Antibody mutations at the surface of a DUF2188 protein

The surface covered by this antibody Fv consists of a helix near the target's C-terminus, the tail that follows it, the N-terminal segment and a nearby loop. The target is a DUF2188 domain-containing protein from Mycobacteriaceae. All structures and binding effects described here are predicted by computation, and none is measured in a laboratory.

Target sequence: MSRPDINAGAWYLRARPDGSWDVCEPTTGEAYARVTGDPETGELRVSGDPIAGEAGAEAVRRFLRQFVP

Starting antibody: VH: EVQLVESGGGLVQPGGSLRLSCAASGYTIGDHIMNWVRQAPGKGLEWVGMIFPLMDITRYNQKFKDRFTISVDKSKNTLYLQMNSLRAEDTAVYYCARTDTLNPDGSFAYWGQGTLVTVSS VL: DIQMTQSPSSLSASVGDRVTITCRASKTIDDDLAWYQQKPGKAPKLLIYSASSLQSGVPSRFSGSGSGTDFTLTISSLQPEDFATYYCQQGYSNPATFGQGTKVEIK

A model of the two together, with the target as the first chain:
Amino acid sequence: MSRPDINAGAWYLRARPDGSWDVCEPTTGEAYARVTGDPETGELRVSGDPIAGEAGAEAVRRFLRQFVP
Amino acid sequence: EVQLVESGGGLVQPGGSLRLSCAASGYTIGDHIMNWVRQAPGKGLEWVGMIFPLMDITRYNQKFKDRFTISVDKSKNTLYLQMNSLRAEDTAVYYCARTDTLNPDGSFAYWGQGTLVTVSS
Amino acid sequence: DIQMTQSPSSLSASVGDRVTITCRASKTIDDDLAWYQQKPGKAPKLLIYSASSLQSGVPSRFSGSGSGTDFTLTISSLQPEDFATYYCQQGYSNPATFGQGTKVEIK
């Protein structure tokens, strides 16, 4: 399942083969959270660091919103 | 560097069909959201729909879903718009446009020159 | 669908004037608002994305502001090459929708 990386400013969202995103610190590449989203509904699931996770969720929500019917 | 070139427009009778092409260069079309946007003569802009081949997603303005089909041929780096059951109201210049995926605000950073479709008896 | 209403529909101004065009969304679109310039016979050209960000290669006399439902495009000092029609566009939800356009004429 292919997804594009997402630039979320302070965070970089690196797409994974399973269709989730790692929420990464952009200078080190270290992942702090993970976000999964459904492009049909816009529903999200988030795990990991709460601050990184919320920022990543907002970026994924904005990205997926353009696909929700 | 990024270039989009539409073709396939022309004169067609009501009820007819036409396929428009948008040849992309300078990037891999399968990795980006591609859109069709139309503009009737002297009128504003109207979004027709989009395709994102990377995620296997196609979306339509419901006004057009049953009559228009968007597809991509990755081997030719080309986007298509198949238009069926054409009506006089479909007369417009048709543009292909690429969404800026680095800033996912749904804006269109690259446009082709457009191709004119005229639907007339 | 989210309706986008531009004001004014047309205006005339002199070179050097400050020009302001407004765009109103029928519901919140956060900052997912773009502005385009279109000259006769040409495709639209992106000027402003994300409500206030200047697209690469666009002169700095163009600026955008607003969020939510009310947005403004400003040309700080109108130039002869700015004769065109300007459109706003929301990218918040499907279908993407455009304002009806504002025609700017140079006196």

Numbering is sequential along each chain. Antibody residues are labelled heavy or light, and unlabelled residues belong to the target. At the start, heavy-chain side chains gather around Phe67 and Phe63 of the helix and reach Pro4 and Pro39 in the loops. Heavy Arg59 pairs with Glu40, while light Asp30, Asp31 and Asp32 face Arg62 and Arg65. Each trial is compared with the current lead, initially this starting antibody.

Trial 1 makes light N94Y in CDR-L3, and predicted affinity falls sharply. Light Asn94 hydrogen-bonds to the backbone of Gln66. The tyrosine also bonds to Gln66 and lies against Phe67, but heavy Arg59 loses its salt bridge to Glu40 and its packing on Phe67, and heavy Ile57 leaves Pro39. The local gain seems to come at the expense of the heavy chain's fit, and the mutation is dropped.

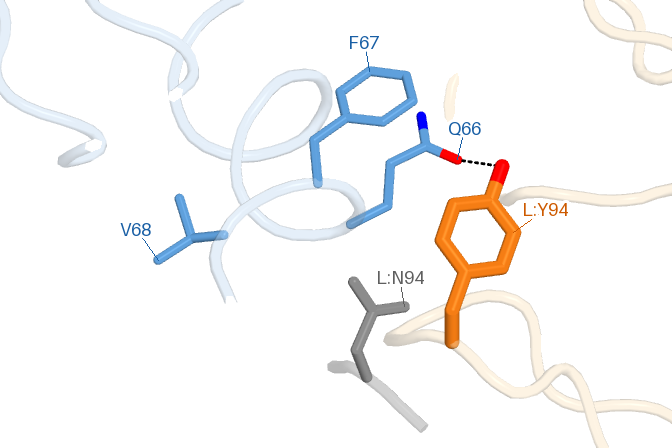
Light N94Y beside target Gln66, Phe67 and Val68, with the old side chain gray, the new one orange and target residues blue. Dashes in these pictures mark polar contacts in a single prediction; the text follows the consensus of the predictions, so the two can differ.

Trial 2 makes heavy F52Y in CDR-H2. Predicted affinity is higher, and this variant becomes the current lead. The phenylalanine touches Pro4 and Phe67, whereas the tyrosine keeps only Phe67, and heavy Leu54 loses Ser2 and Arg3. Aromatic packing on Phe67 survives, but the contacts do not explain the gain.

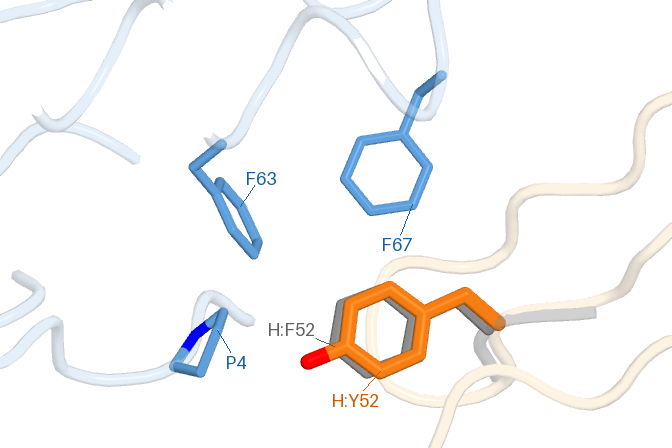
Heavy F52Y with target Pro4, Phe63 and Phe67.

In trial 3, heavy R59Y/light D31L, predicted affinity is much lower, and the pair is discarded. No reliable model of the complex emerges. The mutations remove salt bridges from heavy Arg59 to Glu40 and from light Asp31 to Arg62. Neutral replacements cannot restore either, though the loss cannot be assigned to one site.

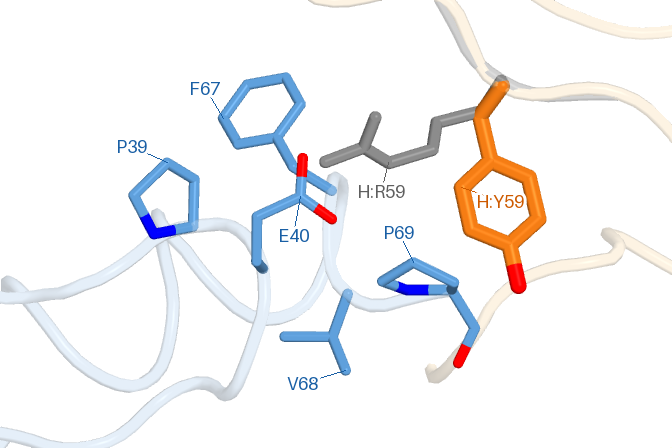
Heavy R59Y laid onto the earlier pose, near target Pro39, Glu40 and Phe67.

Trial 4 tests heavy R59K alone, and predicted affinity falls steeply. Like arginine, lysine touches Phe67 and hydrogen-bonds to its backbone, but the Glu40 salt bridge and the Pro69 contact disappear. Positive charge alone is evidently insufficient: arginine's longer, forked end can probably serve Glu40 and Phe67 at once. Heavy Arg59 stays.

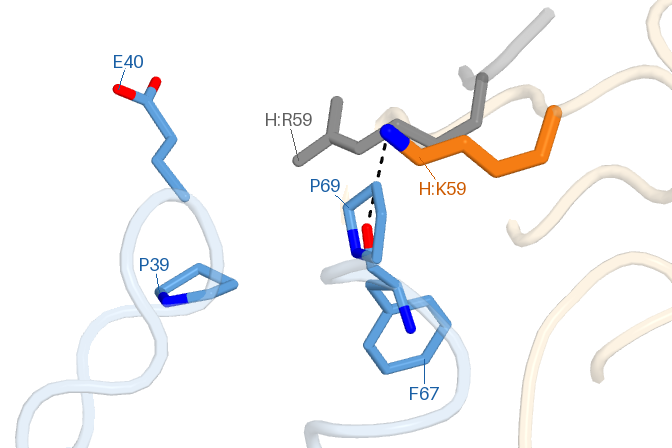
Heavy R59K with target Pro39, Glu40, Phe67 and Pro69.

Trial 5 combines heavy P104Y/light N94V. Predicted affinity rises, and both mutations enter the current lead. In CDR-H3, heavy Pro104 rests on Arg62 and Gln66, while the tyrosine reaches the hydrophobic Ile6 and Phe63. Light Val94 trades the asparagine's hydrogen bonds to the Gln66 and Val68 backbone for packing on Phe67 and Val68, with a main-chain hydrogen bond to Val68. Heavy Arg59 also gains a bond to the Pro39 backbone. Better nonpolar packing is a plausible cause, but the two contributions cannot be separated.

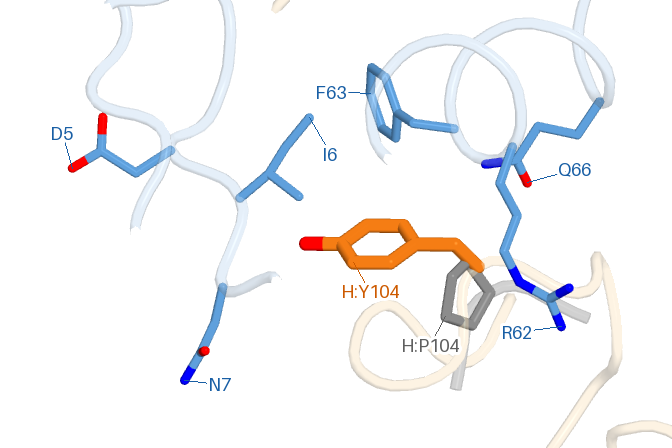
Heavy P104Y among target Ile6, Arg62, Phe63 and Gln66.

With heavy I57E/light V94F in trial 6, predicted affinity is far lower, and neither is kept. The antibody cannot be placed on the target with confidence. Heavy Ile57 normally lies against Pro39 and Phe67, a nonpolar setting that may disfavor glutamate, and the phenylalanine adds bulk beside Phe67 and Val68. This trial alone cannot say which matters.

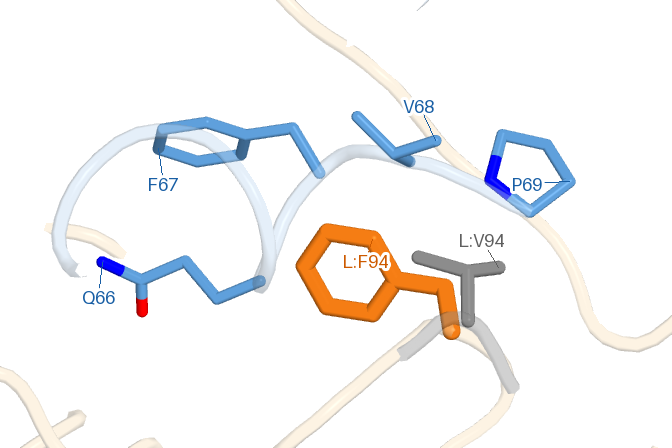
Light V94F laid onto the earlier pose, near target Gln66, Phe67, Val68 and Pro69.

Trial 7 makes light V94Y, and predicted affinity falls a long way. The tyrosine lies on Gln66 and Phe67 but gives up both the packing and the main-chain bond that valine makes with Val68. Heavy Ile57 and heavy Arg59 lose Pro39 as well. As in trial 1, tyrosine here appears to unsettle the neighboring heavy-chain contacts, so valine remains.

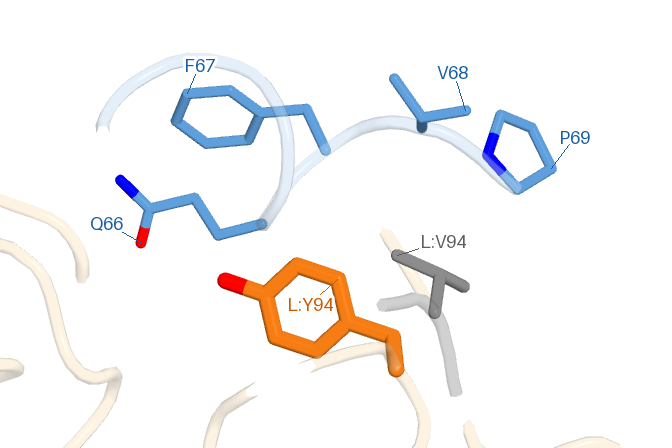
Light V94Y with target Gln66, Phe67, Val68 and Pro69.

Trial 8 introduces heavy L54N/heavy R59E. Predicted affinity is much lower, no dependable pose is found, and the pair is set aside. Asparagine puts a polar group where heavy Leu54 covers Ser2 and Pro4. Glutamate replaces the partner of Glu40 with a like charge and cannot donate arginine's hydrogen bonds to the target backbone. Repulsion is a likely contributor, although the two mutations are not tested apart.

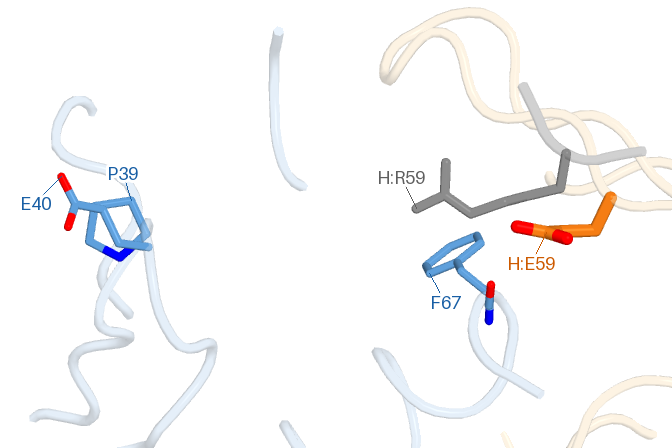
Heavy R59E with target Pro39, Glu40 and Phe67.

For trial 9, heavy I33D/heavy M55W, predicted affinity falls heavily and the current lead stands. The binding pose is again uncertain. Heavy Ile33 in CDR-H1 touches Phe67, and heavy Met55 fits among Arg3, Pro4, Pro39 and Phe63. A charge against the aromatic ring could be costly, as could a rigid tryptophan in space filled by a flexible methionine.

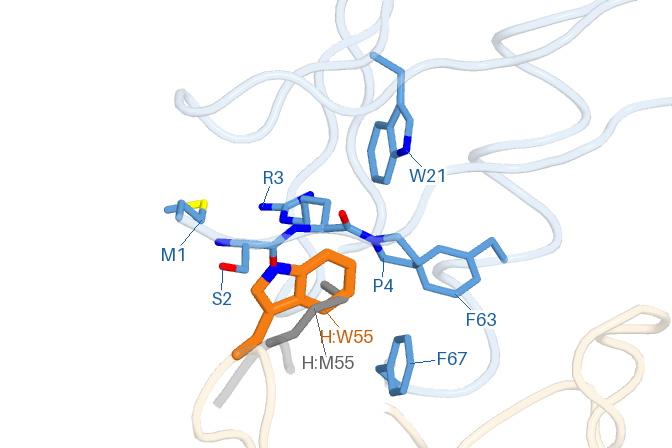
Heavy M55W laid onto the earlier pose, near target Arg3, Pro4, Trp21, Phe63 and Phe67.

Trial 10 makes heavy L54I/heavy Y104F, and predicted affinity is lower. Heavy Ile54 retains Ser2 and Pro4 and adds Arg3. Heavy Phe104 keeps Ile6 but exchanges Phe63 for packing and a backbone hydrogen bond with Arg62. Losing Phe63 may outweigh the new contacts, though either mutation could be responsible. Neither is carried forward.

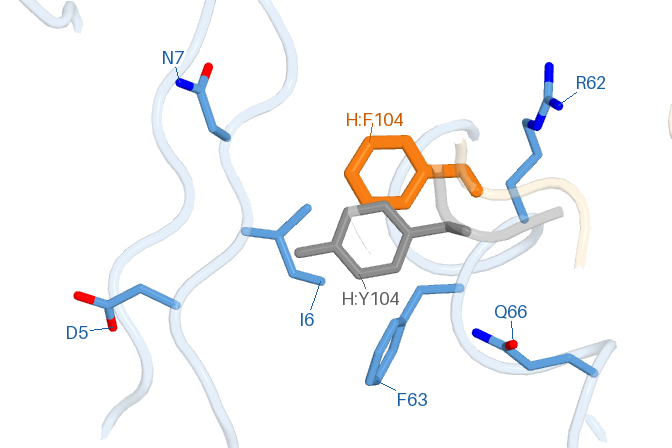
Heavy Y104F among target Ile6, Arg62, Phe63 and Gln66.

Trial 11 tests light V94F alone. Predicted affinity is essentially unchanged, and valine is retained. Phenylalanine preserves packing on Phe67 and Val68 and adds Pro69, perhaps offsetting the loss of the main-chain bond and of some heavy-chain contacts with Pro39. Since this ring is tolerated, tyrosine's penalty probably stems from its hydroxyl rather than ring size. The result also implicates heavy I57E, alone or in combination, in the loss in trial 6.

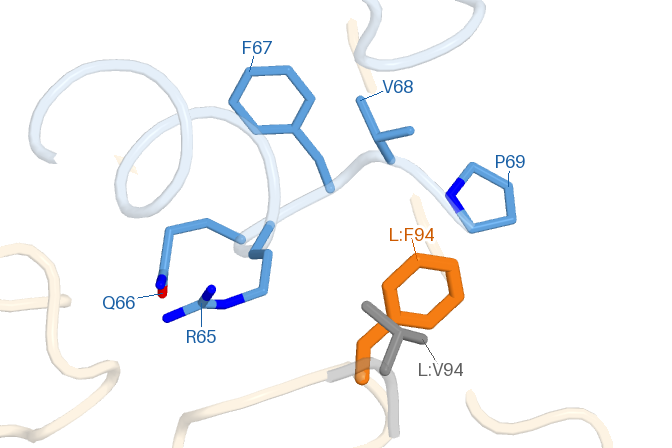
Light V94F with the old binder laid onto the new pose, near target Phe67, Val68 and Pro69.

Trial 12 pairs heavy Y52V/light D32W, and predicted affinity falls markedly, so both are dropped. There is no trustworthy model to inspect. Valine removes a ring that lies on Phe67, while tryptophan removes the CDR-L1 carboxylate that bridges Arg62 and Arg65. Either loss might account for the result.

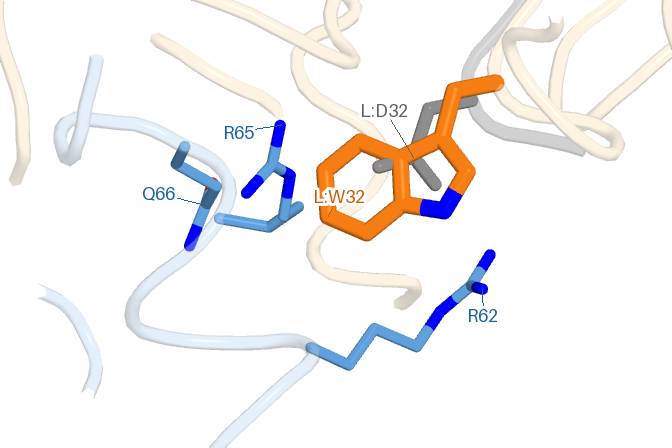
Light D32W with target Arg62, Arg65 and Gln66.

In trial 13, light S93D, predicted affinity is lower. Light Ser93 only grazes Arg65 and Val68, and the aspartate forms no lasting contact despite the nearby positive charge. Light Val94 loses its main-chain bond to Val68, and heavy Arg59 its bond to Pro39. The mutation may shift CDR-L3 without earning a salt bridge in return, and serine stays.

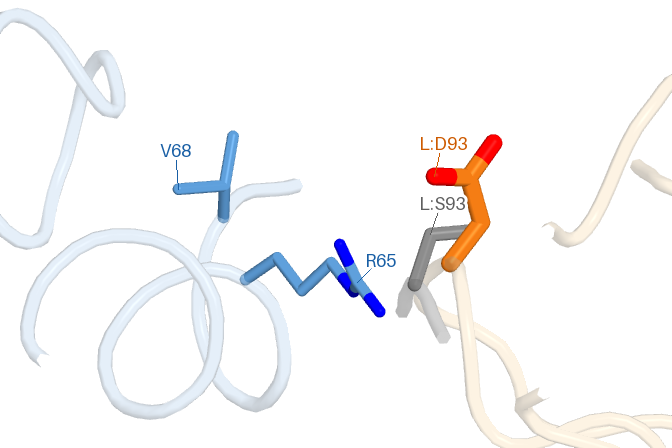
Light S93D near target Arg65 and Val68.

Trial 14 makes heavy T58I/heavy S107H, in CDR-H2 and CDR-H3 respectively. Predicted affinity rises, and the pair joins the current lead. Neither position holds a persistent contact with the target before or after mutation. An effect on loop shape is possible, but the contacts offer no explanation.

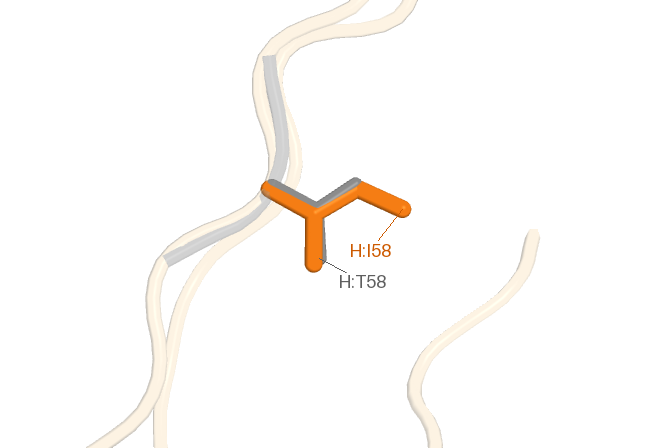
Heavy T58I, with no target residue close enough to be drawn.

Trial 15 introduces heavy H32Y/heavy N103P. Predicted affinity is higher, and both are carried forward. Heavy position 32 stays out of steady contact. Heavy Asn103 has a backbone hydrogen bond with Arg62, which the proline merely brushes, and heavy Arg59 loses its Pro39 bond. However, heavy Leu102 now reaches Asn7, heavy Tyr52 reaches Phe63, and heavy Leu54 reaches Arg3. Proline may steady CDR-H3 in a useful shape, though the tyrosine could also contribute.

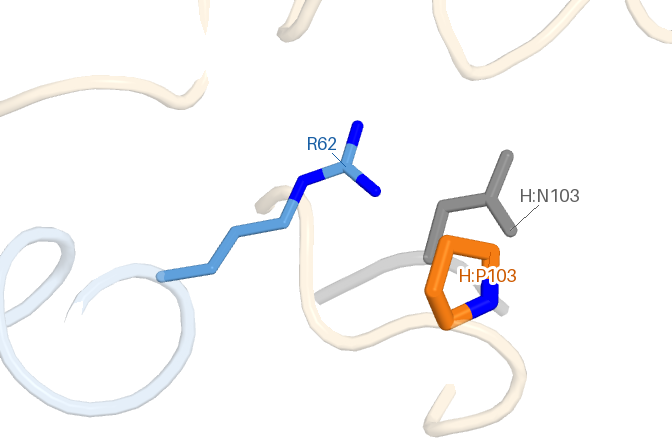
Heavy N103P beside target Arg62.

With light S50E/light V94Y in trial 16, predicted affinity falls sharply, and the current lead is kept. In CDR-L2, light Glu50 converts the serine's hydrogen bond with Arg62 into a salt bridge. Light Tyr94, however, again abandons Val68 for Gln66, and heavy Arg59 loses Glu40. The tyrosine's earlier behavior makes it the likelier cause, leaving the glutamate's own effect unknown.

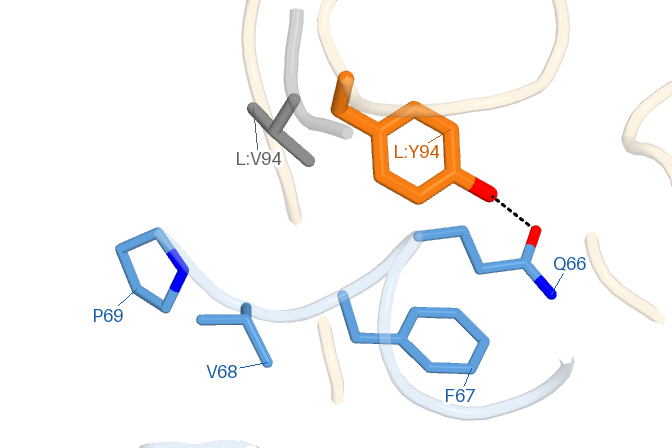
Light V94Y with target Gln66, Phe67, Val68 and Pro69.

The best design overall is the lead from trial 15, carrying heavy H32Y/F52Y/T58I/N103P/P104Y/S107H and light N94V. Its predicted affinity is far higher than that of the starting antibody, and its interface is modelled with confidence.

Final antibody: VH: EVQLVESGGGLVQPGGSLRLSCAASGYTIGDYIMNWVRQAPGKGLEWVGMIYPLMDIIRYNQKFKDRFTISVDKSKNTLYLQMNSLRAEDTAVYYCARTDTLPYDGHFAYWGQGTLVTVSS VL: DIQMTQSPSSLSASVGDRVTITCRASKTIDDDLAWYQQKPGKAPKLLIYSASSLQSGVPSRFSGSGSGTDFTLTISSLQPEDFATYYCQQGYSVPATFGQGTKVEIK

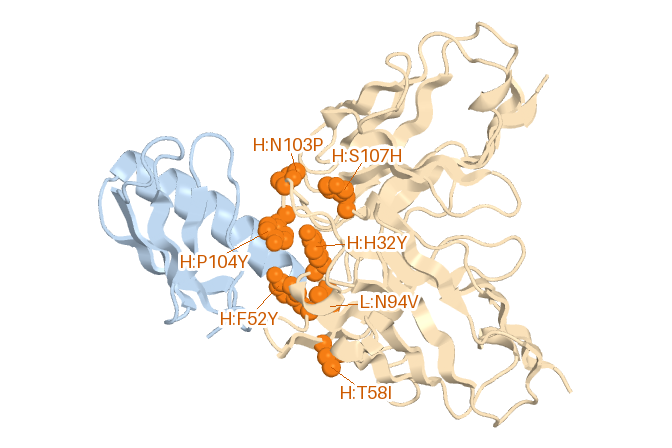
The final complex, with the target pale blue, the antibody pale orange and side chains that differ from the start as orange spheres.

On this target, the predictions favor a nonpolar cover over Phe67 and Phe63, supplied by heavy Ile33, Met50, Tyr52, Met55 and Ile57. Heavy Leu54 extends it over the N-terminal segment, and heavy Tyr104 spans Ile6 and Phe63. Light position 94 suits a hydrophobic side chain that reaches Val68, either valine or phenylalanine. Around this core, the predictions favor arginine at heavy position 59 for Glu40 and the Phe67 backbone, and carboxylates at light Asp30, light Asp32 and heavy Asp105 for Arg62 and Arg65. They argue against replacing heavy Arg59, even with lysine, and against tyrosine at light position 94 or aspartate at light position 93. On the less certain evidence of paired mutations, they also discourage placing acidic side chains against Phe67 or removing the acids that face the target's arginines.